Antibody Fv design against an anaerobic benzoate catabolism transcriptional regulator

The target was the anaerobic benzoate catabolism transcriptional regulator from Coriobacteriia.

Target sequence, possibly a single domain of the protein: MDESRFRNTRIELGSTIKRLRVAQGLSQRKLALMIGMDYSYICNIENGRANASIDALLKIADGLGVRLRDLIP

Starting Fv, numbered sequentially along each chain: VH: EVQLVQSGAEVKKPGSSVKVSCKASGGTFKKARISWVRQAPGQGLEWMGVIYVIVDLANYAQKFQGRVTITADESTSTAYMELSSLRSEDTAVYYCARSDFKFGAGSLAYWGQGTLVTVSS VL: NFMLTQPHSVSESPGKTVTISCTRSSGDINPGFVQWYQQRPGSAPTTVIYEDSKRPSGVPDRFSGSIDSSSNSASLTISGLKTEDEADYYCQSRDIETNGKVFGGGTKLTVL

In silico complex, binder last:
């Protein structure tokens, strides 16, 4: 499967995560500590380079104080 | 089960500060997200801010930015809210409240009993 | 950056049904999810509805919540009213950009 078909969705998802994180004054490292996730994984998700699992997105949503649906484009 | 017990009522003069405590039991305090909400006599609820204990990060409602400080002491499982430059309109019951994943991130699931702060001129 | 508007008071007889509205002034109500709190005189608030329509354990099923996207509002409906339901009711949502909490002005429910 050509992953480029989904790239725009991943980029949009990652952009939403970054916007919400920055608006709350959180660095990627602080968010990673809050939710128990590797910060490089957060970085890759934010930049659209990772196929984030549902569990990863649930952890991110919890850390940002939003619901999963708030992250999904 | 999560319980939040607040410090007792206070009477303060205008221009002074008040610091209200909120001792938590049940649950894991380090993972707590504790908000402060106030209610002036005969008025509605007003959110003041939150602390994310694990990263020691506080966010404040714009109205209170510069006057409120929210902190936590993990060794005593206690959150604090300090409001400075008190005015008579700061007379209110001050509540602490904790979010819980089971009730969604947007919800304040557990509430303290409230602390009446009276600012007398 | 929005307000939640509730009627100041509502009243109804025991056994009847009441609906309390909560209208968001700007932005869509849906993404923020809506909670409802009950506050009896002299007591701290307690949750009766979370995430628009869900009830915590111990809250009777005569309490229900709903969203109306066309009017940009949430509603709390209490059927089979009992005198013990007499309380103030607050809706609450959050600003997903800042994670701030916004409360409605509150509604006093009188059961006559």
């Amino acid at each position: 499967m050509d992953e480029s078909r989904f790239r725009n969705t991943r980029i949009e998802l990652g952009s939403t995560i970054k916007r919400l994180r920055v608006a709350q004054g959180l660095s990627q490292r602080k968010l990673a500590l809050m939710i128990g996730m590797d910060y490089s994984y957060i970085c890759n998700i934010e930049n659209g380079r990772a196929n984030a699992s549902i569990d990863a997105l649930l952890k991110i949503a919890d850390g940002l104080g939003v619901r999963l649906r708030d992250l999904i484009p | 089960e999560v319980q939040l017990v607040q410090s007792g009522a206070e009477v303060k003069k205008p221009g002074s500060s008040v610091k209200v405590s909120c001792k938590a039991s049940g649950g894991t305090f380090k993972k707590a997200r504790i908000s402060w909400v106030r209610q002036a006599p005969g008025q509605g609820l007003e959110w003041m801010g939150v602390i994310y204990v694990i990263v020691d990060l506080a966010n404040y409602a714009q109205k209170f930015q510069g006057r409120v400080t929210i902190t936590a002491d993990e060794s005593t499982s206690t959150a604090y809210m300090e409001l400075s430059s008190l005015r008579s309109e700061d007379t209110a019951v001050y509540y602490c409240a904790r979010s819980d994943f089971k009730f969604g991130a947007g919800s304040l699931a557990y509430w303290g009993q409230g602390t009446l702060v009276t600012v007398s001129s | 950056n929005f307000m939640l508007t509730q009627p100041h008071s509502v009243s109804e007889s025991p056994g009847k049904t009441v609906t309390i509205s909560c209208t968001r002034s700007s932005g869509d109500i849906n993404p923020g999810f809506v909670q409802w709190y009950q506050q009896r005189p002299g007591s701290a608030p307690t949750t009766v509805i979370y995430e628009d329509s869900k009830r915590p354990s111990g809250v009777p099923d005569r309490f229900s919540g709903s969203i109306d996207s066309s009017s940009n509002s949430a509603s709390l409906t209490i059927s089979g009213l009992k005198t013990e339901d007499e309380a103030d009711y607050y809706c609450q949502s959050r600003d997903i950009e800042t994670n701030g909490k916004v409360f409605g002005g509150g509604t006093k429910l009188t059961v006559l």

All structures and binding outcomes described here came from computation, and none was measured.

The first candidate combined heavy-chain L57Q with light-chain P31N and R94S, and it ranked higher than the starting design. The starting Fv could not be placed reliably on the target. In the new model, heavy-chain Gln57 in CDR-H2 hydrogen-bonded to target Lys30, light-chain Asn31 in CDR-L1 grazed target Arg67 and Asp70, and light-chain Ser94 in CDR-L3 made no consistent contact. The gain could not be assigned to any one replacement. This candidate became the reference, the best design so far, from which new candidates were made and against which they were judged.

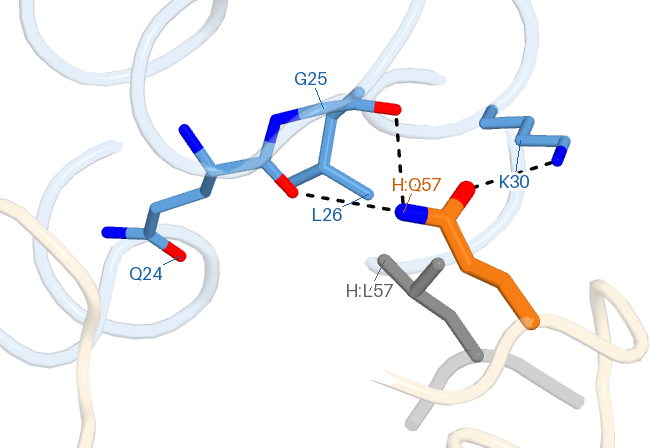
Heavy-chain L57Q, with the old side chain in gray, the new one in orange, and target Gln24, Gly25, Leu26 and Lys30 in blue. Dashes in these pictures mark polar contacts in a single prediction; some don't hold up in repeat predictions, and the text doesn't count them.

Heavy-chain R33N, with light-chain I96E and T98S, was predicted to destabilize the complex severely and was discarded. In the reference, heavy-chain Arg33 in CDR-H1 formed a salt bridge with target Asp62 and hydrogen-bonded to its backbone. In CDR-L3, light-chain Ile96 rested against target Val66, while light-chain Thr98 brushed target Gln24. The candidate had no dependable binding mode. Removing the long, basic arginine or putting a carboxylate against a hydrophobic valine could each have been responsible.

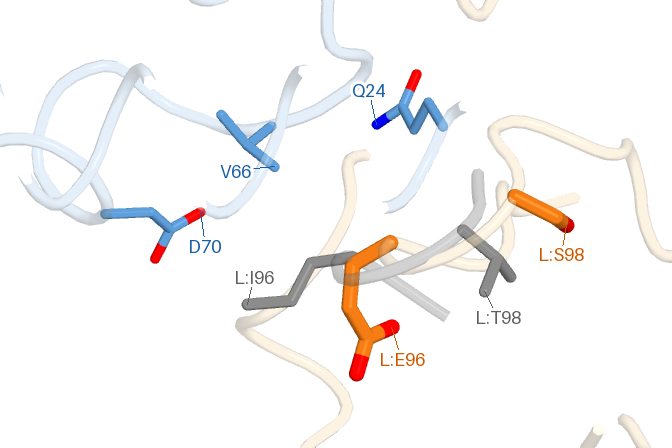
Light-chain I96E and T98S, with target Gln24, Val66 and Asp70.

With heavy-chain V55F, predicted binding was far weaker. Heavy-chain Val55 in CDR-H2 had nestled against target Lys30, Leu33 and Met34, whereas the phenylalanine variant could not be positioned with confidence. Both side chains are hydrophobic, so the ring was probably too large or the wrong shape for this patch. Valine was retained.

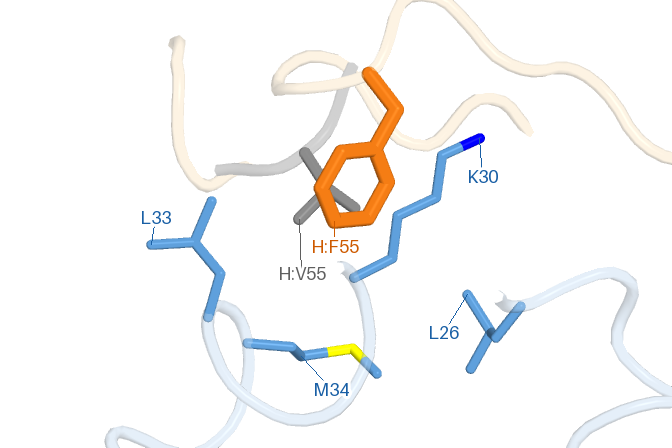
Heavy-chain V55F, with target Leu26, Lys30, Leu33 and Met34.

Heavy-chain Y52V ranked lower than the reference and was dropped. The CDR-H2 tyrosine had lain against target Met34, and with valine the placement of the Fv became uncertain. Aromatic rings pair well with methionine, and the short valine may have been unable to reach it.

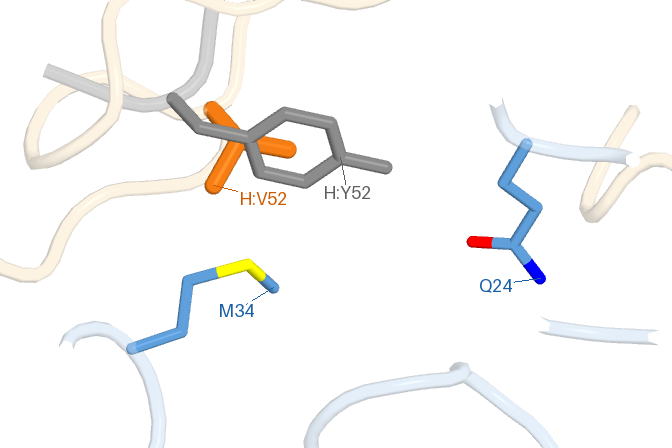
Heavy-chain Y52V, with target Gln24 and Met34.

Heavy-chain V55Q was predicted to be strongly deleterious, so the reference stood. The valine's packing against target Lys30, Leu33 and Met34 again gave way to an unreliable model. Glutamine is longer and polar, and together with the phenylalanine result this suggested that the patch needed a side chain both compact and nonpolar.

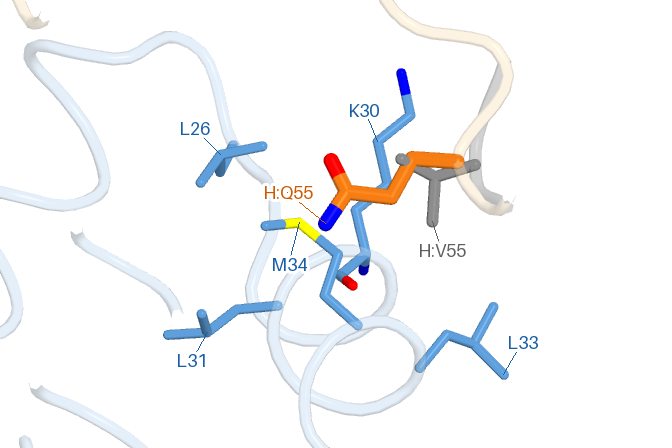
Heavy-chain V55Q overlaid on the reference pose, with target Leu26, Lys30, Leu31, Leu33 and Met34.

Pairing heavy-chain Y52N with light-chain E97H made predicted binding much weaker, and neither was kept. In the reference, heavy-chain Tyr52 contacted target Met34, and light-chain Glu97 in CDR-L3 formed a salt bridge with target Arg19. No convincing arrangement emerged for the candidate. Asparagine lacks the ring and histidine lacks the negative charge, so both losses may have contributed.

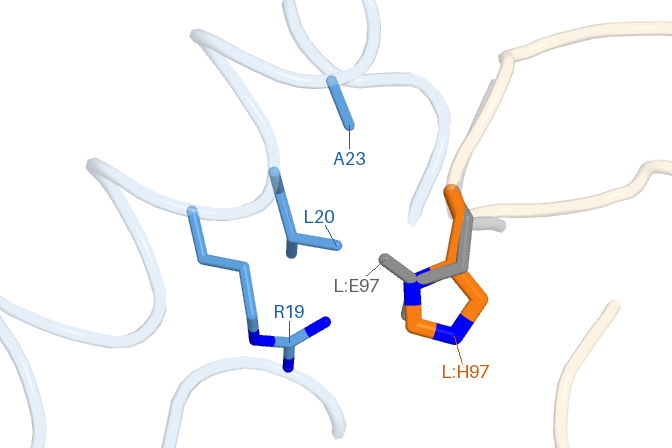
Light-chain E97H overlaid on the reference pose, with target Arg19, Leu20 and Ala23.

Light-chain G32W was predicted to be neutral. The CDR-L1 glycine had only skimmed target Arg67, while the tryptophan leaned on target Val66, and light-chain Ile96 gained contact with target Asp70. The position evidently had room for a large ring, but the contacts did not explain why the added packing brought no benefit. Glycine stayed in the reference.

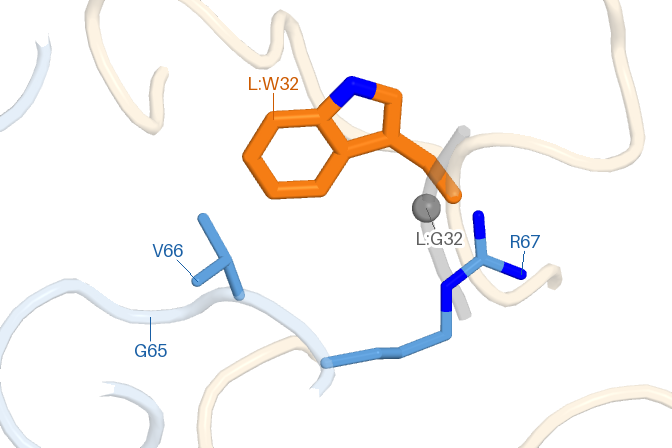
Light-chain G32W, with target Gly65, Val66 and Arg67.

Heavy-chain Q57W ranked about level with the reference and was not adopted. The glutamine's hydrogen bond to target Lys30 was exchanged for tryptophan packing against target Leu26 and Lys30. Elsewhere, light-chain Ile96 gained a backbone hydrogen bond to target Gln24, while heavy-chain Asn59 lost its bond to that residue's backbone. These gains and losses may have roughly cancelled.

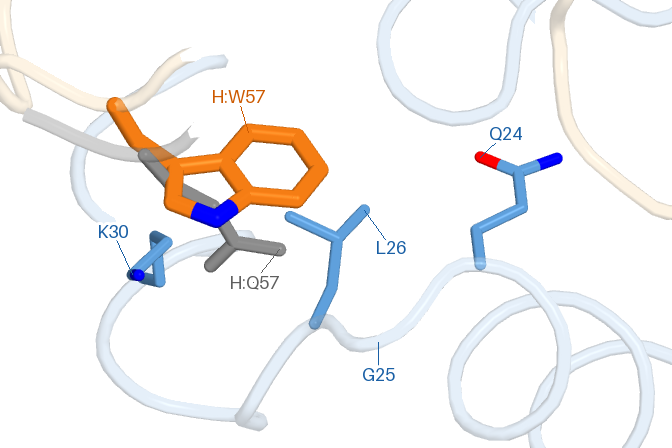
Heavy-chain Q57W, with target Gln24, Gly25, Leu26 and Lys30.

The candidate carrying heavy-chain R33L and V55T ranked far lower and was set aside. Its position on the target was poorly defined. Leucine could not reproduce the arginine's salt bridge and hydrogen bond with target Asp62. Threonine, although shaped like valine, would bring a hydroxyl to the largely nonpolar surface around target Leu33 and Met34. Either replacement could have caused the drop.

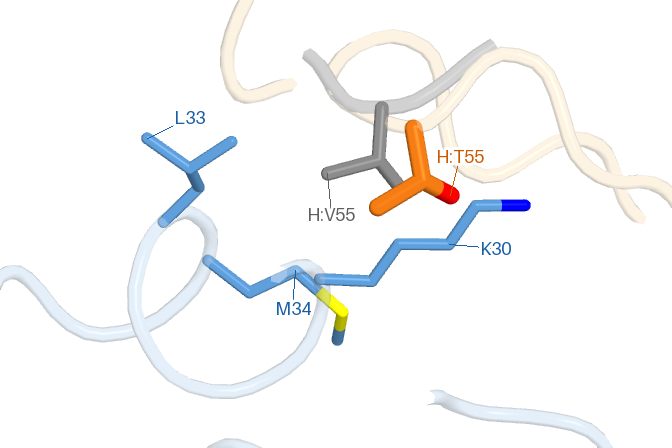
Heavy-chain V55T overlaid on the reference pose, with target Lys30, Leu33 and Met34.

Together, heavy-chain I54L and light-chain F33Y were predicted to stabilize the complex, and both entered the reference. In CDR-H2, the isoleucine had packed against target Met34, whereas the leucine only lightly touched target Leu33 and Met34. In CDR-L1, the tyrosine lay against target Arg67 as the phenylalanine had. Heavy-chain Arg33 lost its salt bridge with target Asp62 but now contacted target Gly63 and hydrogen-bonded to its backbone, and heavy-chain Tyr52 gained a hydrogen bond to target Gln24. The benefit may have come from this wider resettling, and neither replacement could be credited alone.

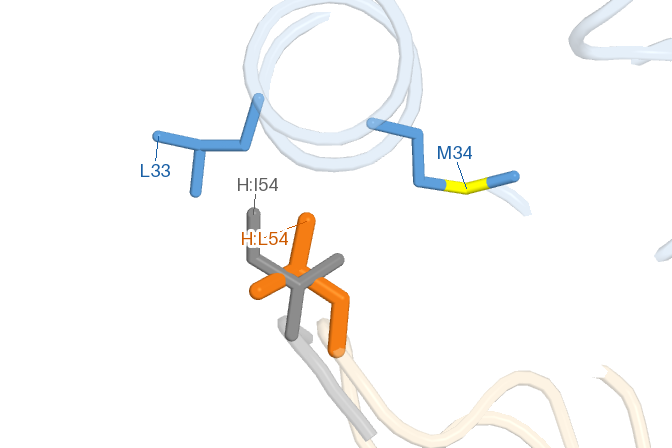
Heavy-chain I54L, with target Leu33 and Met34.

Light-chain N30D gave stronger predicted binding and was carried forward. The CDR-L1 asparagine had made a backbone hydrogen bond to target Arg67, and the aspartate made such bonds to both target Arg67 and Arg69. Aspartate adds a negative charge with almost no change in size, which probably suited these basic neighbors.

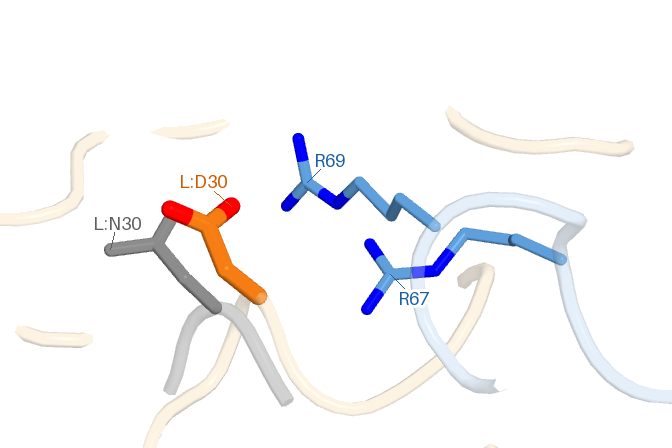
Light-chain N30D, with target Arg67 and Arg69.

Heavy-chain A105R was predicted to be beneficial, and this candidate became the reference. The CDR-H3 alanine had scarcely reached target Asp62 and Gly65. The longer arginine packed against both and formed a salt bridge with the aspartate, which had earlier lost its ionic pairing with heavy-chain Arg33. This apparently outweighed the loss of the backbone hydrogen bond between light-chain Asp30 and target Arg69.

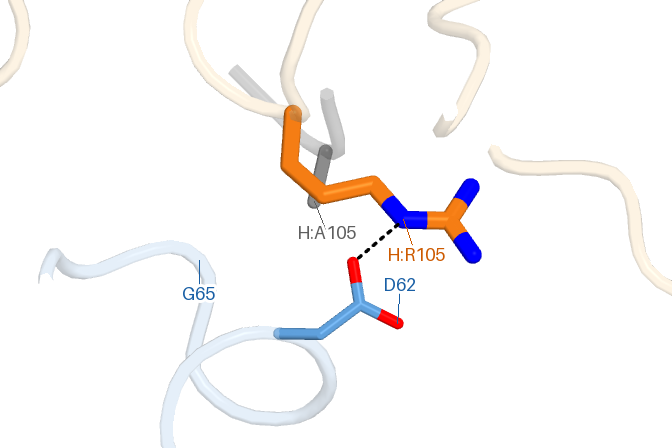
Heavy-chain A105R, with target Asp62 and Gly65.

Heavy-chain G104S was predicted to destabilize the complex, so glycine was kept. Neither residue at this CDR-H3 position made lasting contact with the target, but with serine the adjacent heavy-chain Arg105 no longer packed against target Gly65. Glycine may have allowed a loop conformation that positioned the arginine well.

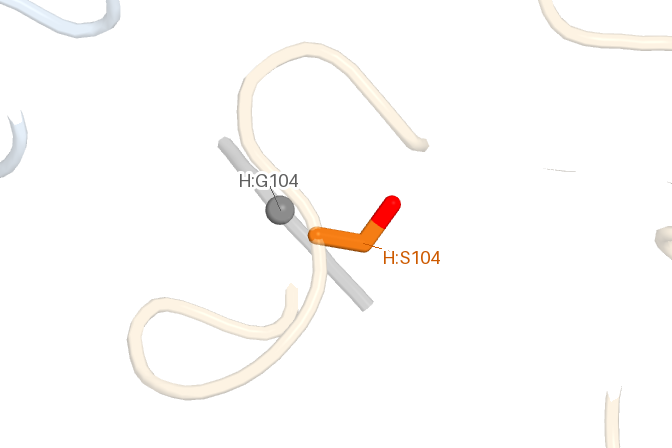
Heavy-chain G104S, with no target residue near enough to be drawn.

With light-chain N31F and E97D, predicted binding was weaker, and the reference was unchanged. Light-chain Asn31 had made a backbone hydrogen bond to target Arg67, whereas the phenylalanine merely brushed target Arg67 and Asp70. Light-chain Asp97 preserved the salt bridge with target Arg19, and heavy-chain Leu54 gained packing against target Met34. The lost hydrogen bond was a plausible cause, although a cost from the shorter acidic side chain could not be excluded.

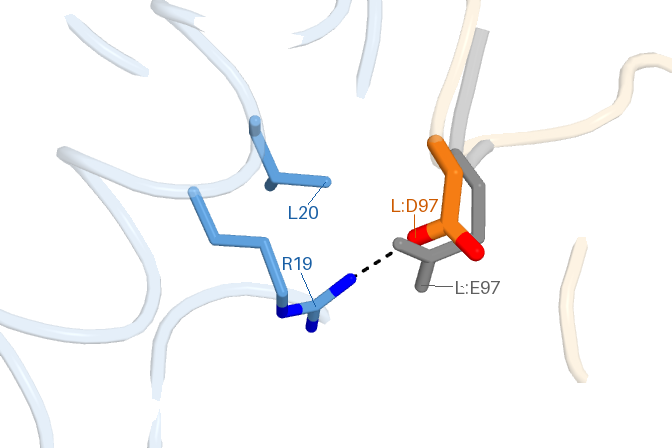
Light-chain E97D, with target Arg19 and Leu20.

Heavy-chain Q57V left predicted binding about the same. The glutamine had rested against target Gly25 and Leu26 and hydrogen-bonded to target Lys30, while the valine packed against target Leu26 and Lys30. As with tryptophan, nonpolar contact seemed able to stand in for the hydrogen bond. Glutamine was retained.

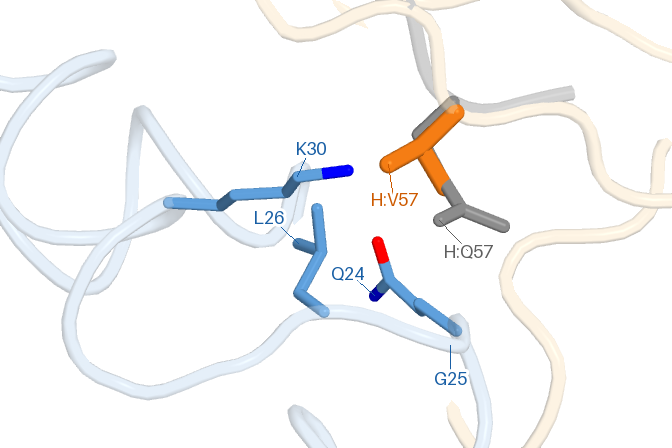
Heavy-chain Q57V, with target Gln24, Gly25, Leu26 and Lys30.

The best design overall carried heavy-chain I54L, L57Q and A105R, along with light-chain N30D, P31N, F33Y and R94S. It ranked far higher than the starting design, and its interface was predicted with moderate confidence.

Final Fv: VH: EVQLVQSGAEVKKPGSSVKVSCKASGGTFKKARISWVRQAPGQGLEWMGVIYVLVDQANYAQKFQGRVTITADESTSTAYMELSSLRSEDTAVYYCARSDFKFGRGSLAYWGQGTLVTVSS VL: NFMLTQPHSVSESPGKTVTISCTRSSGDIDNGYVQWYQQRPGSAPTTVIYEDSKRPSGVPDRFSGSIDSSSNSASLTISGLKTEDEADYYCQSSDIETNGKVFGGGTKLTVL

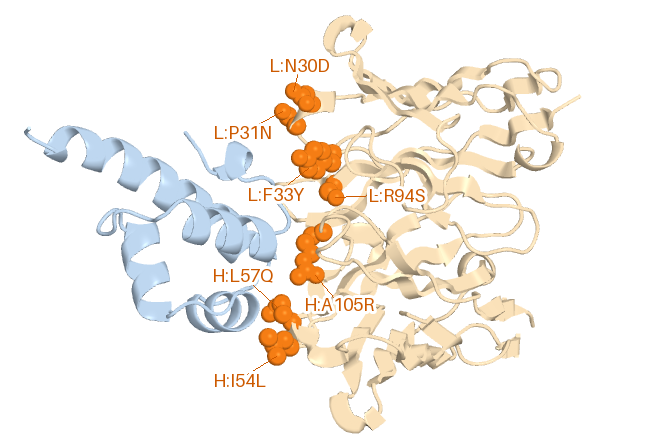
The whole final complex, with the target in pale blue, the Fv in pale orange, and side chains that differ from the start as orange spheres.

Against this target, the predictions favored a closely fitted hydrophobic contact supported by complementary charges. Target Leu26, Lys30, Leu33 and Met34 were covered by CDR-H2, where single replacements supported a compact, nonpolar heavy-chain Val55 and an aromatic heavy-chain Tyr52. Heavy-chain Leu54 packed alongside them, and heavy-chain Asn59 and light-chain Asn99 met target Gln24. Around target Asp62, Gly63 and Gly65, the models favored long, basic side chains at heavy-chain Arg105 and probably Arg33, with heavy-chain Phe101 adding packing.

The target's arginines were matched by acids in the final model, where light-chain Asp30 formed a salt bridge with target Arg69 and light-chain Glu97 with target Arg19. Light-chain Asn31 and Tyr33 engaged target Arg67, and the hydrophobic light-chain Ile96 lay against target Val66 and Asp70. Of these light-chain residues, only Asp30 was tested on its own.

Heavy-chain position 57 accepted glutamine, tryptophan or valine about equally, and light-chain position 32 tolerated tryptophan without gain. The predictions argued against a bulky or polar residue at heavy-chain position 55, loss of the ring at heavy-chain position 52, and serine in place of heavy-chain Gly104. Less certainly, because the evidence came from combined replacements, they also disfavored removing the charge of heavy-chain Arg33 or light-chain Glu97, or placing an acid at light-chain position 96.